The surface of Protein ninG covered by this nanobody is mostly helical: one helix presents nonpolar side chains bordered by charged ones, while a second helical stretch and nearby loops offer largely polar partners. All structures and effects described here come from computation, and none has been confirmed by experiment.

Target sequence: MRKVYQRKCLVCKEKFTPQNNTQIVCSPSCSLEYLKKQRSKEWKEQKKVIKQSLETKSDVLRAVQIVFNTYIRLRDKDKNCVSCDKKLIGKYDAGHFFSVGAYPNLRFNENNVFGQCVHCNRDKHGNQKEYDLRLQKILSNKEYSELLESRNKPLKLTLDEVKELIYIYKEKIKELKTKN

Starting nanobody: AVQLQASGGGFVQPGGSLRLSCAASGFTFRIYIMGWFRQAPGKEREFVSAINAFRDNTYYADSVKGRFTISRDNSKNTVYLQMNSLRAEDTATYYCAANSNVLLVSPSAESYAYWGQGTQVTVSS

Predicted starting complex, target first:
């Protein structure tokens, strides 16, 4: 007399007699439900890996932004606010002409970022009209046109390239300090 | 002091090849965009090619694309221009230049802070 092995269905939890040693669900309907759960589980795991990669890149991008903004403030010391043309004295910002939120591809474009007093950048929300007028005087006609066209050009940086920007902007800071 | 010394020019027949070199000193070469421009007598200086600090990102003017190859060797502080299938209209003084901008290659000469003296390339039958 052969022993009858019973298994617990992984979907409905009912005991059943498997037809072979690989059967883990009791019926075609539970098989379909199991496959749906496995696909959902695989998608959740893939999404988790992707999210962790994006968060790591986001952290490094924030670190680059700090160093980049330091470079911009140093480059523009002893100059006037890009928008209101008042002398930059004390604390001032690295103000973006095209914002990081709207144009993340321009966040490290050195022709998009200039020394800007706190009042213009924060209280006047960038003082965009005056920024634009003065930027056309600071940049050549070709440089200004290239900046505008760059709005539509994607900038894809690998994680390693983003990490390299930290080193590069630290070196650019060192170069500015040795010049002055 | 910054120095950019271009060399490798000369006389060559149409269809020939030349390799230009530009040795750099006085700045941190690896973090600069390096470019080549050219100027024929009576004409404006024109963009030829550039390579950013990330070595695989190269740019070419349409008139030279497929014929010219830019490269760099950061260990030697040198940028190169391999010119193949040369034509009479390639005759010019070739200048190397350096742009402190890291990411964005510009064809505009105004974006380049440092310039070499140039090397003559003459393509003639």
């Amino acid at each position: 007399m052969r022993k009858v092995y019973q298994r617990k269905c992984l979907v409905c939890k009912e005991k059943f007699t498997p037809q072979n040693n690989t059967q883990i669900v009791c019926s075609p309907s539970c098989s379909l439900e199991y496959l749906k759960k496995q696909r959902s589980k695989e998608w959740k795991e893939q999404k988790k890996v992707i999210k962790q990669s994006l968060e790591t890149k986001s952290d490094v991008l924030r670190a680059v932004q700090i160093v980049f903004n330091t470079y911009i403030r140093l480059r523009d010391k002893d100059k006037n606010c890009v928008s209101c043309d008042k002398k930059l004295i004390g604390k001032y910002d690295a103000g973006h002409f095209f914002s990081v939120g709207a144009y993340p591809n321009l966040r490290f474009n050195e022709n998009n970022v200039f020394g800007q007093c706190v009042h213009c950048n924060r209280d006047k929300h960038g003082n965009q009209k005056e920024y634009d007028l003065r930027l056309q005087k600071i940049l050549s006609n070709k440089e200004y046109s290239e900046l505008l066209e760059s709005r539509n050009k994607p900038l894809k940086l690998t994680l390693d390239e983003v990490k390299e920007l930290i080193y590069i902007y630290k070196e650019k800071i060192k170069e500015l300090k040795t010049k002055n | 002091a910054v120095q950019l010394q271009a060399s490798g020019g000369g006389f060559v027949q149409p269809g020939g090849s030349l390799r230009l070199s530009c040795a750099a000193s006085g700045f941190t070469f690896r973090i600069y965009i390096m470019g080549w421009f050219r100027q024929a007598p009576g004409k404006e200086r024109e963009f030829v090619s550039a390579i950013n600090a990330f070595r695989d990102n190269t740019y070419y003017a349409d008139s030279v694309k497929g014929r010219f190859t830019i490269s760099r060797d950061n260990s030697k502080n040198t940028v190169y221009l391999q010119m193949n299938s040369l034509r009479a209209e390639d005759t010019a003084t070739y200048y190397c230049a350096a742009n402190s901008n890291v990411l964005l290659v510009s064809p505009s000469a105004e974006s380049y802070a440092y310039w070499g003296q140039g090397t003559q390339v003459t393509v003639s039958s």

Residues are numbered sequentially along each chain, not by an antibody convention. The binder's Ile31 (CDR1), Phe54 (CDR2), and Val102 and Leu103 (CDR3) cover the nonpolar patch around target Leu165, Ile168 and Tyr169. CDR3 serines hydrogen-bond to target Glu143 and Glu146. Each variant is built from and compared with the baseline, the best design so far.

N101Q, in CDR3, is favored by the calculation. Asn101 only grazes target Glu110, whereas glutamine rests against it and hydrogen-bonds to target Asn111. The extra methylene probably brings the amide within reach of a partner. This variant becomes the baseline.

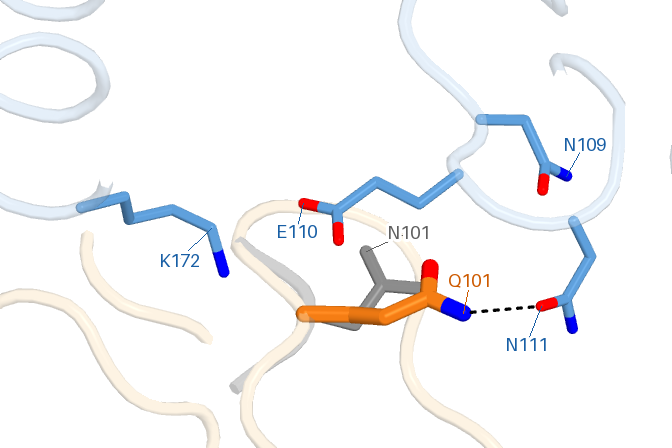
N101Q is shown with the old side chain in gray, the new one in orange, and target Asn109, Glu110, Asn111 and Lys172 in blue. Throughout, dashed lines are the polar contacts of just the one model drawn; the text follows the consensus of the predictions, so the two can differ.

L104Q+P107A, also in CDR3, is expected to help. Gln104 lies against target Asn109 as leucine did, perhaps suiting that polar neighbor better. Ala107 trades proline's packing on target Glu146 for a backbone hydrogen bond, plausibly because alanine has the NH that proline lacks. Either mutation could be responsible, and both are carried forward.

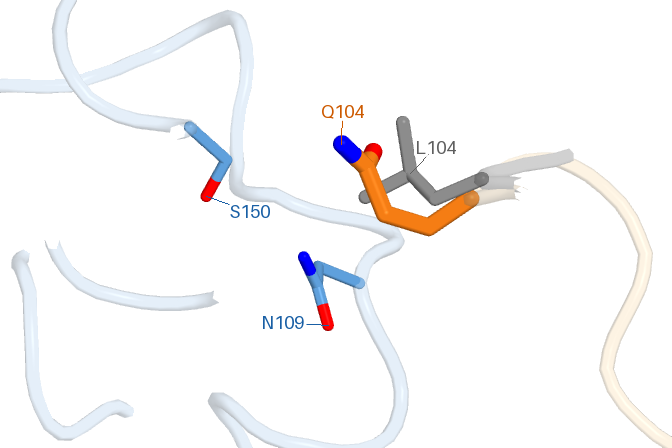
L104Q is shown with target Asn109 and Ser150.

The calculation disfavors the CDR3 pair S108T+E110R. Thr108 shifts from target Lys142 to Glu143 and bonds to Glu146 through its side chain but no longer its backbone. Arg110 loses the glutamate's hydrogen bond to target Ser140 and its contact with Glu143. Both changes may disturb the fit at this polar edge.

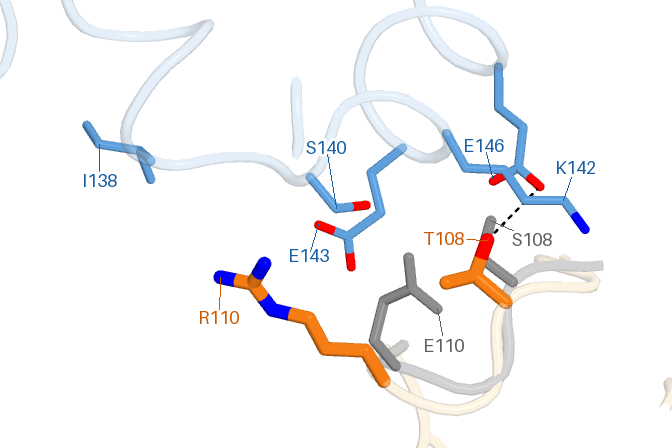
S108T+E110R appears beside target Ser140, Lys142, Glu143 and Glu146.

F54Y+Q101T, spanning CDR2 and CDR3, is expected to hurt. Tyr54 keeps the ring's contacts, reaches target Leu157 and hydrogen-bonds to the backbone of Glu161. However, the shorter Thr101 loses the bond to target Asn111. Binder Arg55 gains a salt bridge to target Glu161 while Arg30 loses its bridge to Glu164, and the losses apparently outweigh the gains.

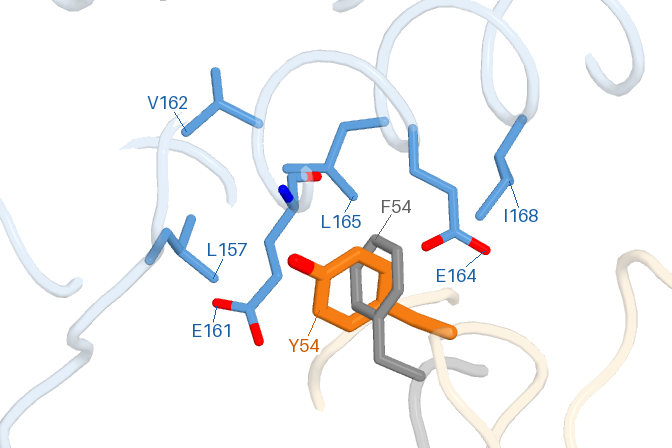
F54Y is drawn with target Leu157, Glu161, Glu164, Leu165 and Ile168.

V102M+A107W, in CDR3, is strongly disfavored. Val102 sits against target Ile168, Tyr169 and Lys172, and methionine exchanges Lys172 for Leu165. Trp107 spreads over target Glu146, Glu149 and Lys153, but hydrogen bonds from binder Gln101 to Asn111 and from the Ser108 side chain to Glu146 disappear. The added bulk may unseat the loop.

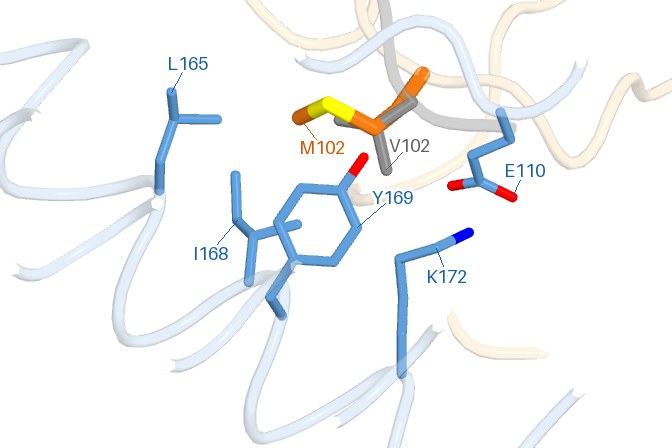
V102M appears among target Leu165, Ile168, Tyr169 and Lys172.

In CDR1, I31T leaves the prediction about unchanged. Threonine keeps target Ile168 but releases Glu171 and Lys172, and binder Tyr32 loses its hold on Glu175. A new contact between binder Leu103 and target Leu155 may partly compensate. The baseline retains isoleucine.

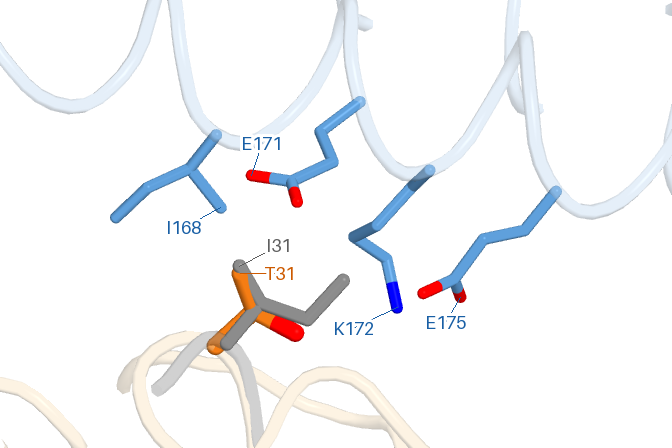
I31T is shown with target Ile168, Glu171, Lys172 and Glu175.

The CDR3 combination V102Y+S106R is expected to hurt considerably. Tyr102, like the earlier methionine, touches target Leu165 in place of Lys172, which suggests a site too tight for a large side chain. Arg106 bonds to target Asn109 and abandons serine's partner Glu146, despite their complementary charges.

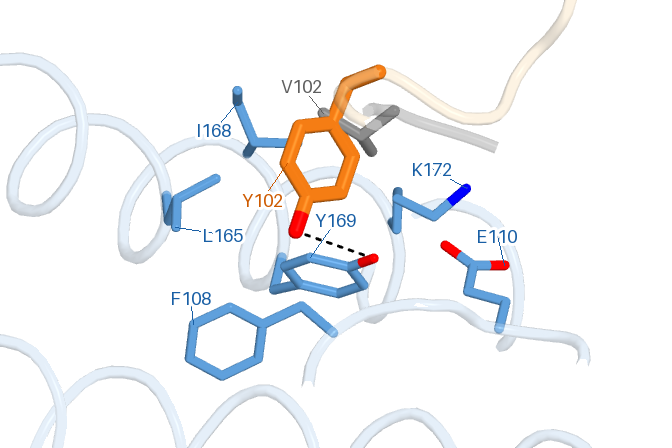
V102Y is drawn with target Phe108, Leu165, Ile168, Tyr169 and Lys172.

S106T+Y114V, again in CDR3, is disfavored by the calculation. Thr106 preserves the hydrogen bond to target Glu146, and Val114 gives up only a glancing contact with target Lys179. These small changes do not clearly explain the result.

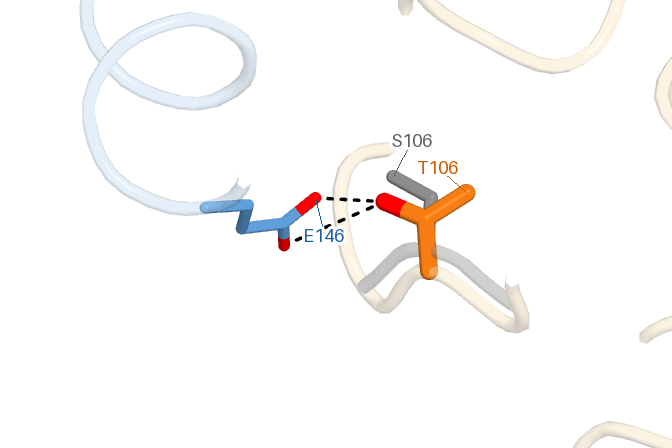
S106T appears beside target Glu146.

The calculation strongly disfavors S100D+V102M. Both CDR3 positions keep their contacts, including the backbone hydrogen bond from residue 100 to target Lys172. The losses fall in CDR1, where Thr28 loses its backbone bond to target Glu175 and Ile31 leaves Glu171 and Lys172. Added charge or bulk in one loop may thus displace its neighbor.

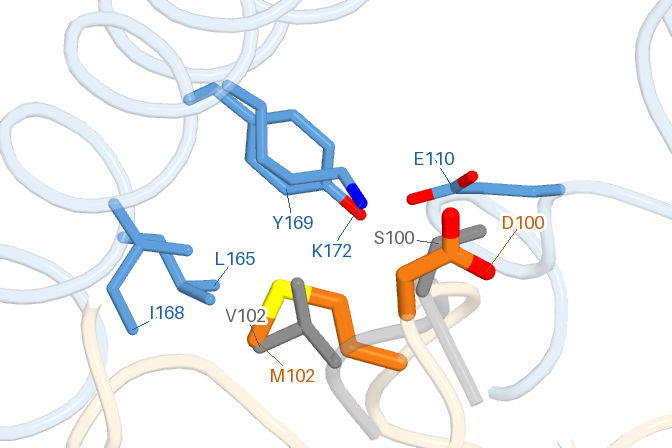
S100D+V102M is shown with target Glu110, Ile168, Tyr169 and Lys172.

F54R, in CDR2, is expected to hurt substantially. Phenylalanine lies across target Glu161, Glu164, Leu165 and Ile168, but arginine touches only Glu161. The binder's Arg30 salt bridge and the bond from Gln101 to target Asn111 are also lost. Despite the nearby glutamates, the site seems to need nonpolar packing more than positive charge.

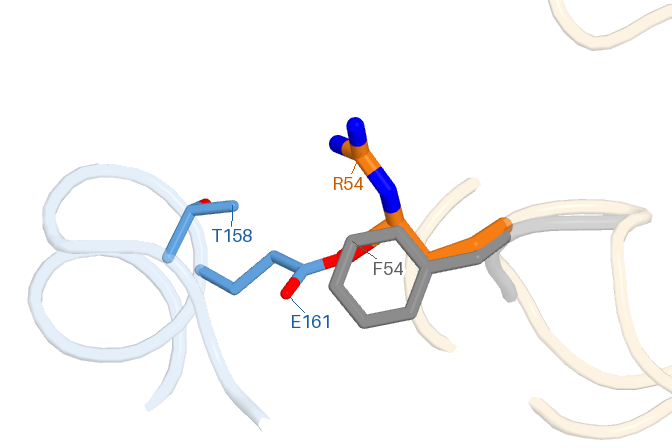
F54R is drawn near target Thr158 and Glu161, with the old binder laid onto the new pose.

Y32N+V102L, spanning CDR1 and CDR3, is heavily disfavored. In the baseline, Tyr32 packs against and hydrogen-bonds to target Glu175, while Val102 occupies the nonpolar patch. The variant cannot be placed reliably on the target, so its contacts cannot be read and neither mutation can be singled out.

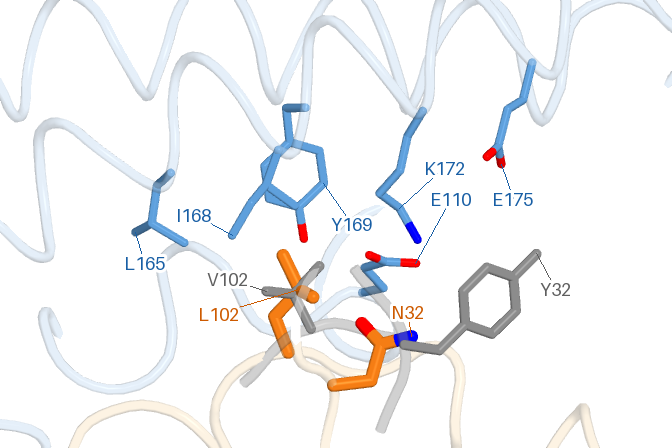
Y32N+V102L appears with target Ile168, Tyr169, Lys172 and Glu175.

S108K, in CDR3, is expected to hurt greatly. Lysine forms a salt bridge with target Glu149 but gives up serine's hydrogen bonds to Glu146 and its contact with Lys142. Binder Ala107 also loses its backbone bond to Glu146. A long side chain probably keeps this turn from lying close to the helix.

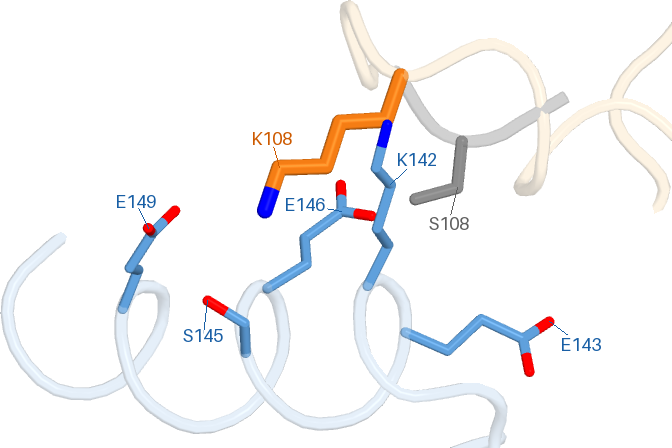
S108K is shown with target Lys142, Glu143, Glu146 and Glu149.

The calculation disfavors S106H in the same loop. Histidine hydrogen-bonds to target Glu146 just as serine does, so the contacts offer no clear cause, although the ring may be harder to accommodate.

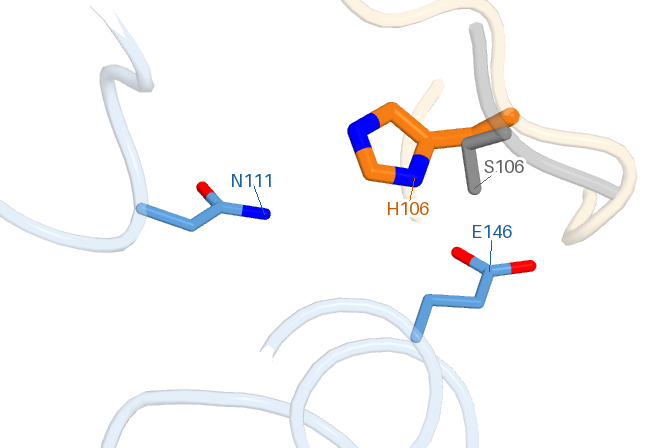
S106H is drawn with target Asn111 and Glu146.

In CDR1, F27Y is expected to hurt. Either ring only brushes target Glu175, and the contacts leave the outcome unexplained. The added hydroxyl might disturb the loop's own packing.

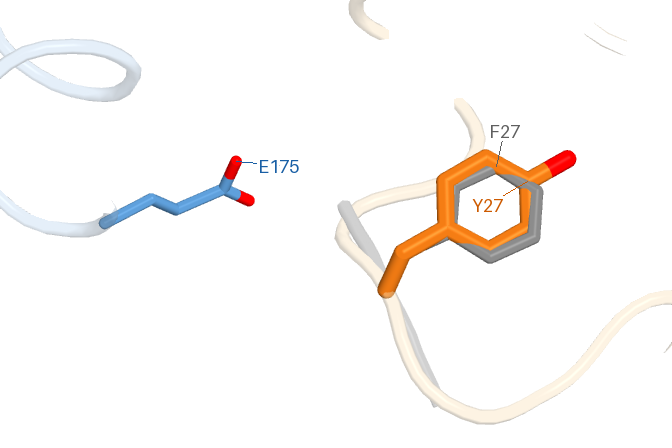
F27Y appears beside target Glu175.

I31V+Q104L, in CDR1 and CDR3, is disfavored. The smaller Val31 keeps target Ile168 and Lys172 but loses Glu171, while Leu104 still meets target Asn109. Since threonine at 31 lost more contact at little cost, suspicion falls on removing the amide at 104, though this variant does not isolate it.

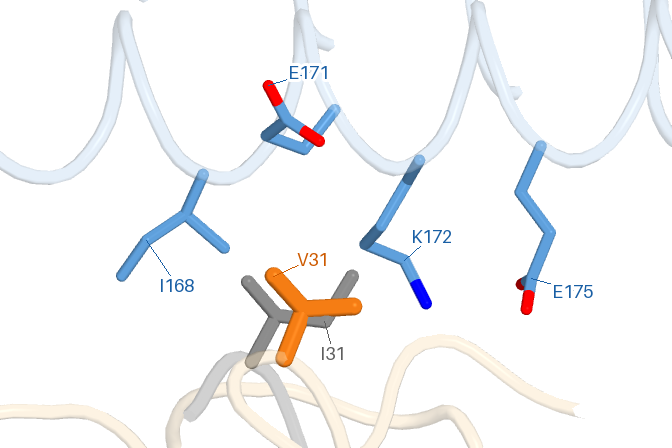
I31V is shown with target Ile168, Glu171, Lys172 and Glu175.

E110N, in the binder's CDR3, is roughly neutral in the calculation. The shorter asparagine loses the hydrogen bond to target Ser140 and scarcely reaches Glu143, and binder Ser108 loses its bonds to Glu146. These polar contacts therefore seem dispensable. The baseline keeps glutamate.

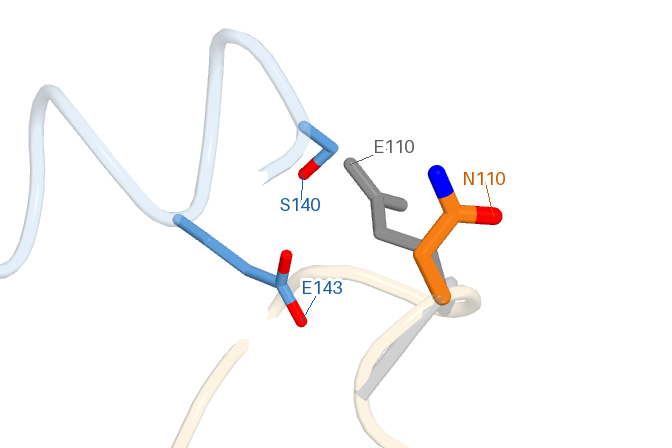
E110N is drawn near target Ser140 and Glu143, with the old binder laid onto the new pose.

F54L+S108A, in CDR2 and CDR3, is favored by the calculation. Leu54 no longer reaches target Ile168 but keeps a nonpolar side chain against Glu161, Glu164 and Leu165. Ala108 stays against target Lys142 without serine's bonds to Glu146. The smaller side chains may seat more easily, although the contacts do not explain the gain or show which mutation supplies it. Both are kept.

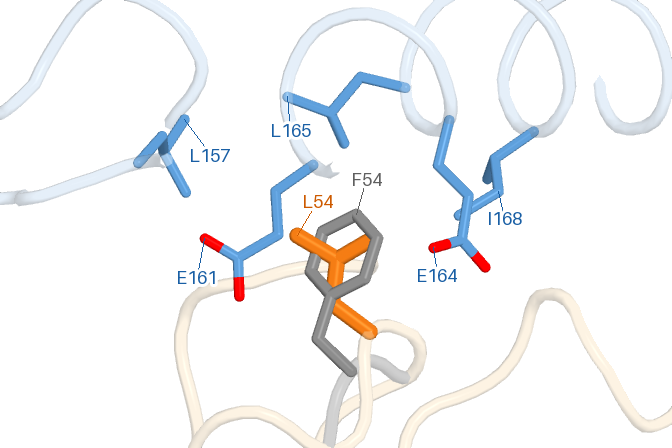
F54L appears with target Leu157, Glu161, Glu164, Leu165 and Ile168.

The best design overall is F54L+N101Q+L104Q+P107A+S108A, which the calculation strongly favors over the starting nanobody and models with a confident interface.

Final sequence: AVQLQASGGGFVQPGGSLRLSCAASGFTFRIYIMGWFRQAPGKEREFVSAINALRDNTYYADSVKGRFTISRDNSKNTVYLQMNSLRAEDTATYYCAANSQVLQVSAAAESYAYWGQGTQVTVSS

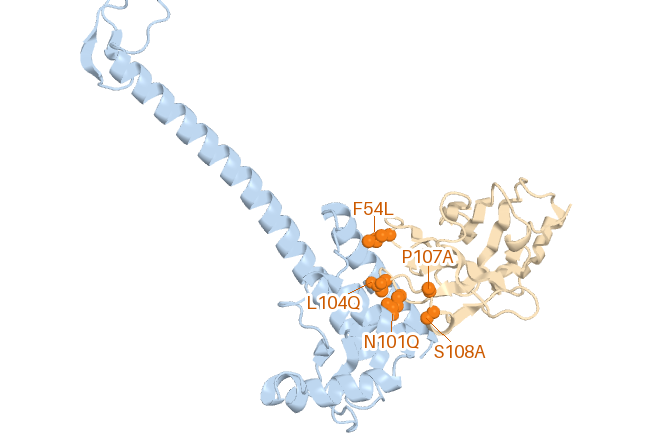
The whole final complex shows the target in pale blue, the binder in pale orange, and the side chains that differ from the start as orange spheres.

The predictions favor a binder that covers target Leu165, Ile168 and Tyr169 with modestly sized nonpolar side chains: Leu54, Val102 and Leu103, supported by the more tolerant position 31. Every variant that enlarges Val102 is strongly disfavored, although each also carries another mutation. Around this patch, binder Arg30 pairs with target Glu164, and Thr28 and Tyr32 bond to Glu175.

On the polar side, the favored CDR3 has Gln101 reaching target Asn111, Gln104 beside Asn109, and small residues at 106 to 108 that let the backbone approach target Lys142 and Glu146. The predictions argue against bulk in that turn, tyrosine at binder position 27, and arginine at 54 or lysine at 108. Although this surface is rich in glutamate, close fit appears to matter more for predicted binding than added positive charge.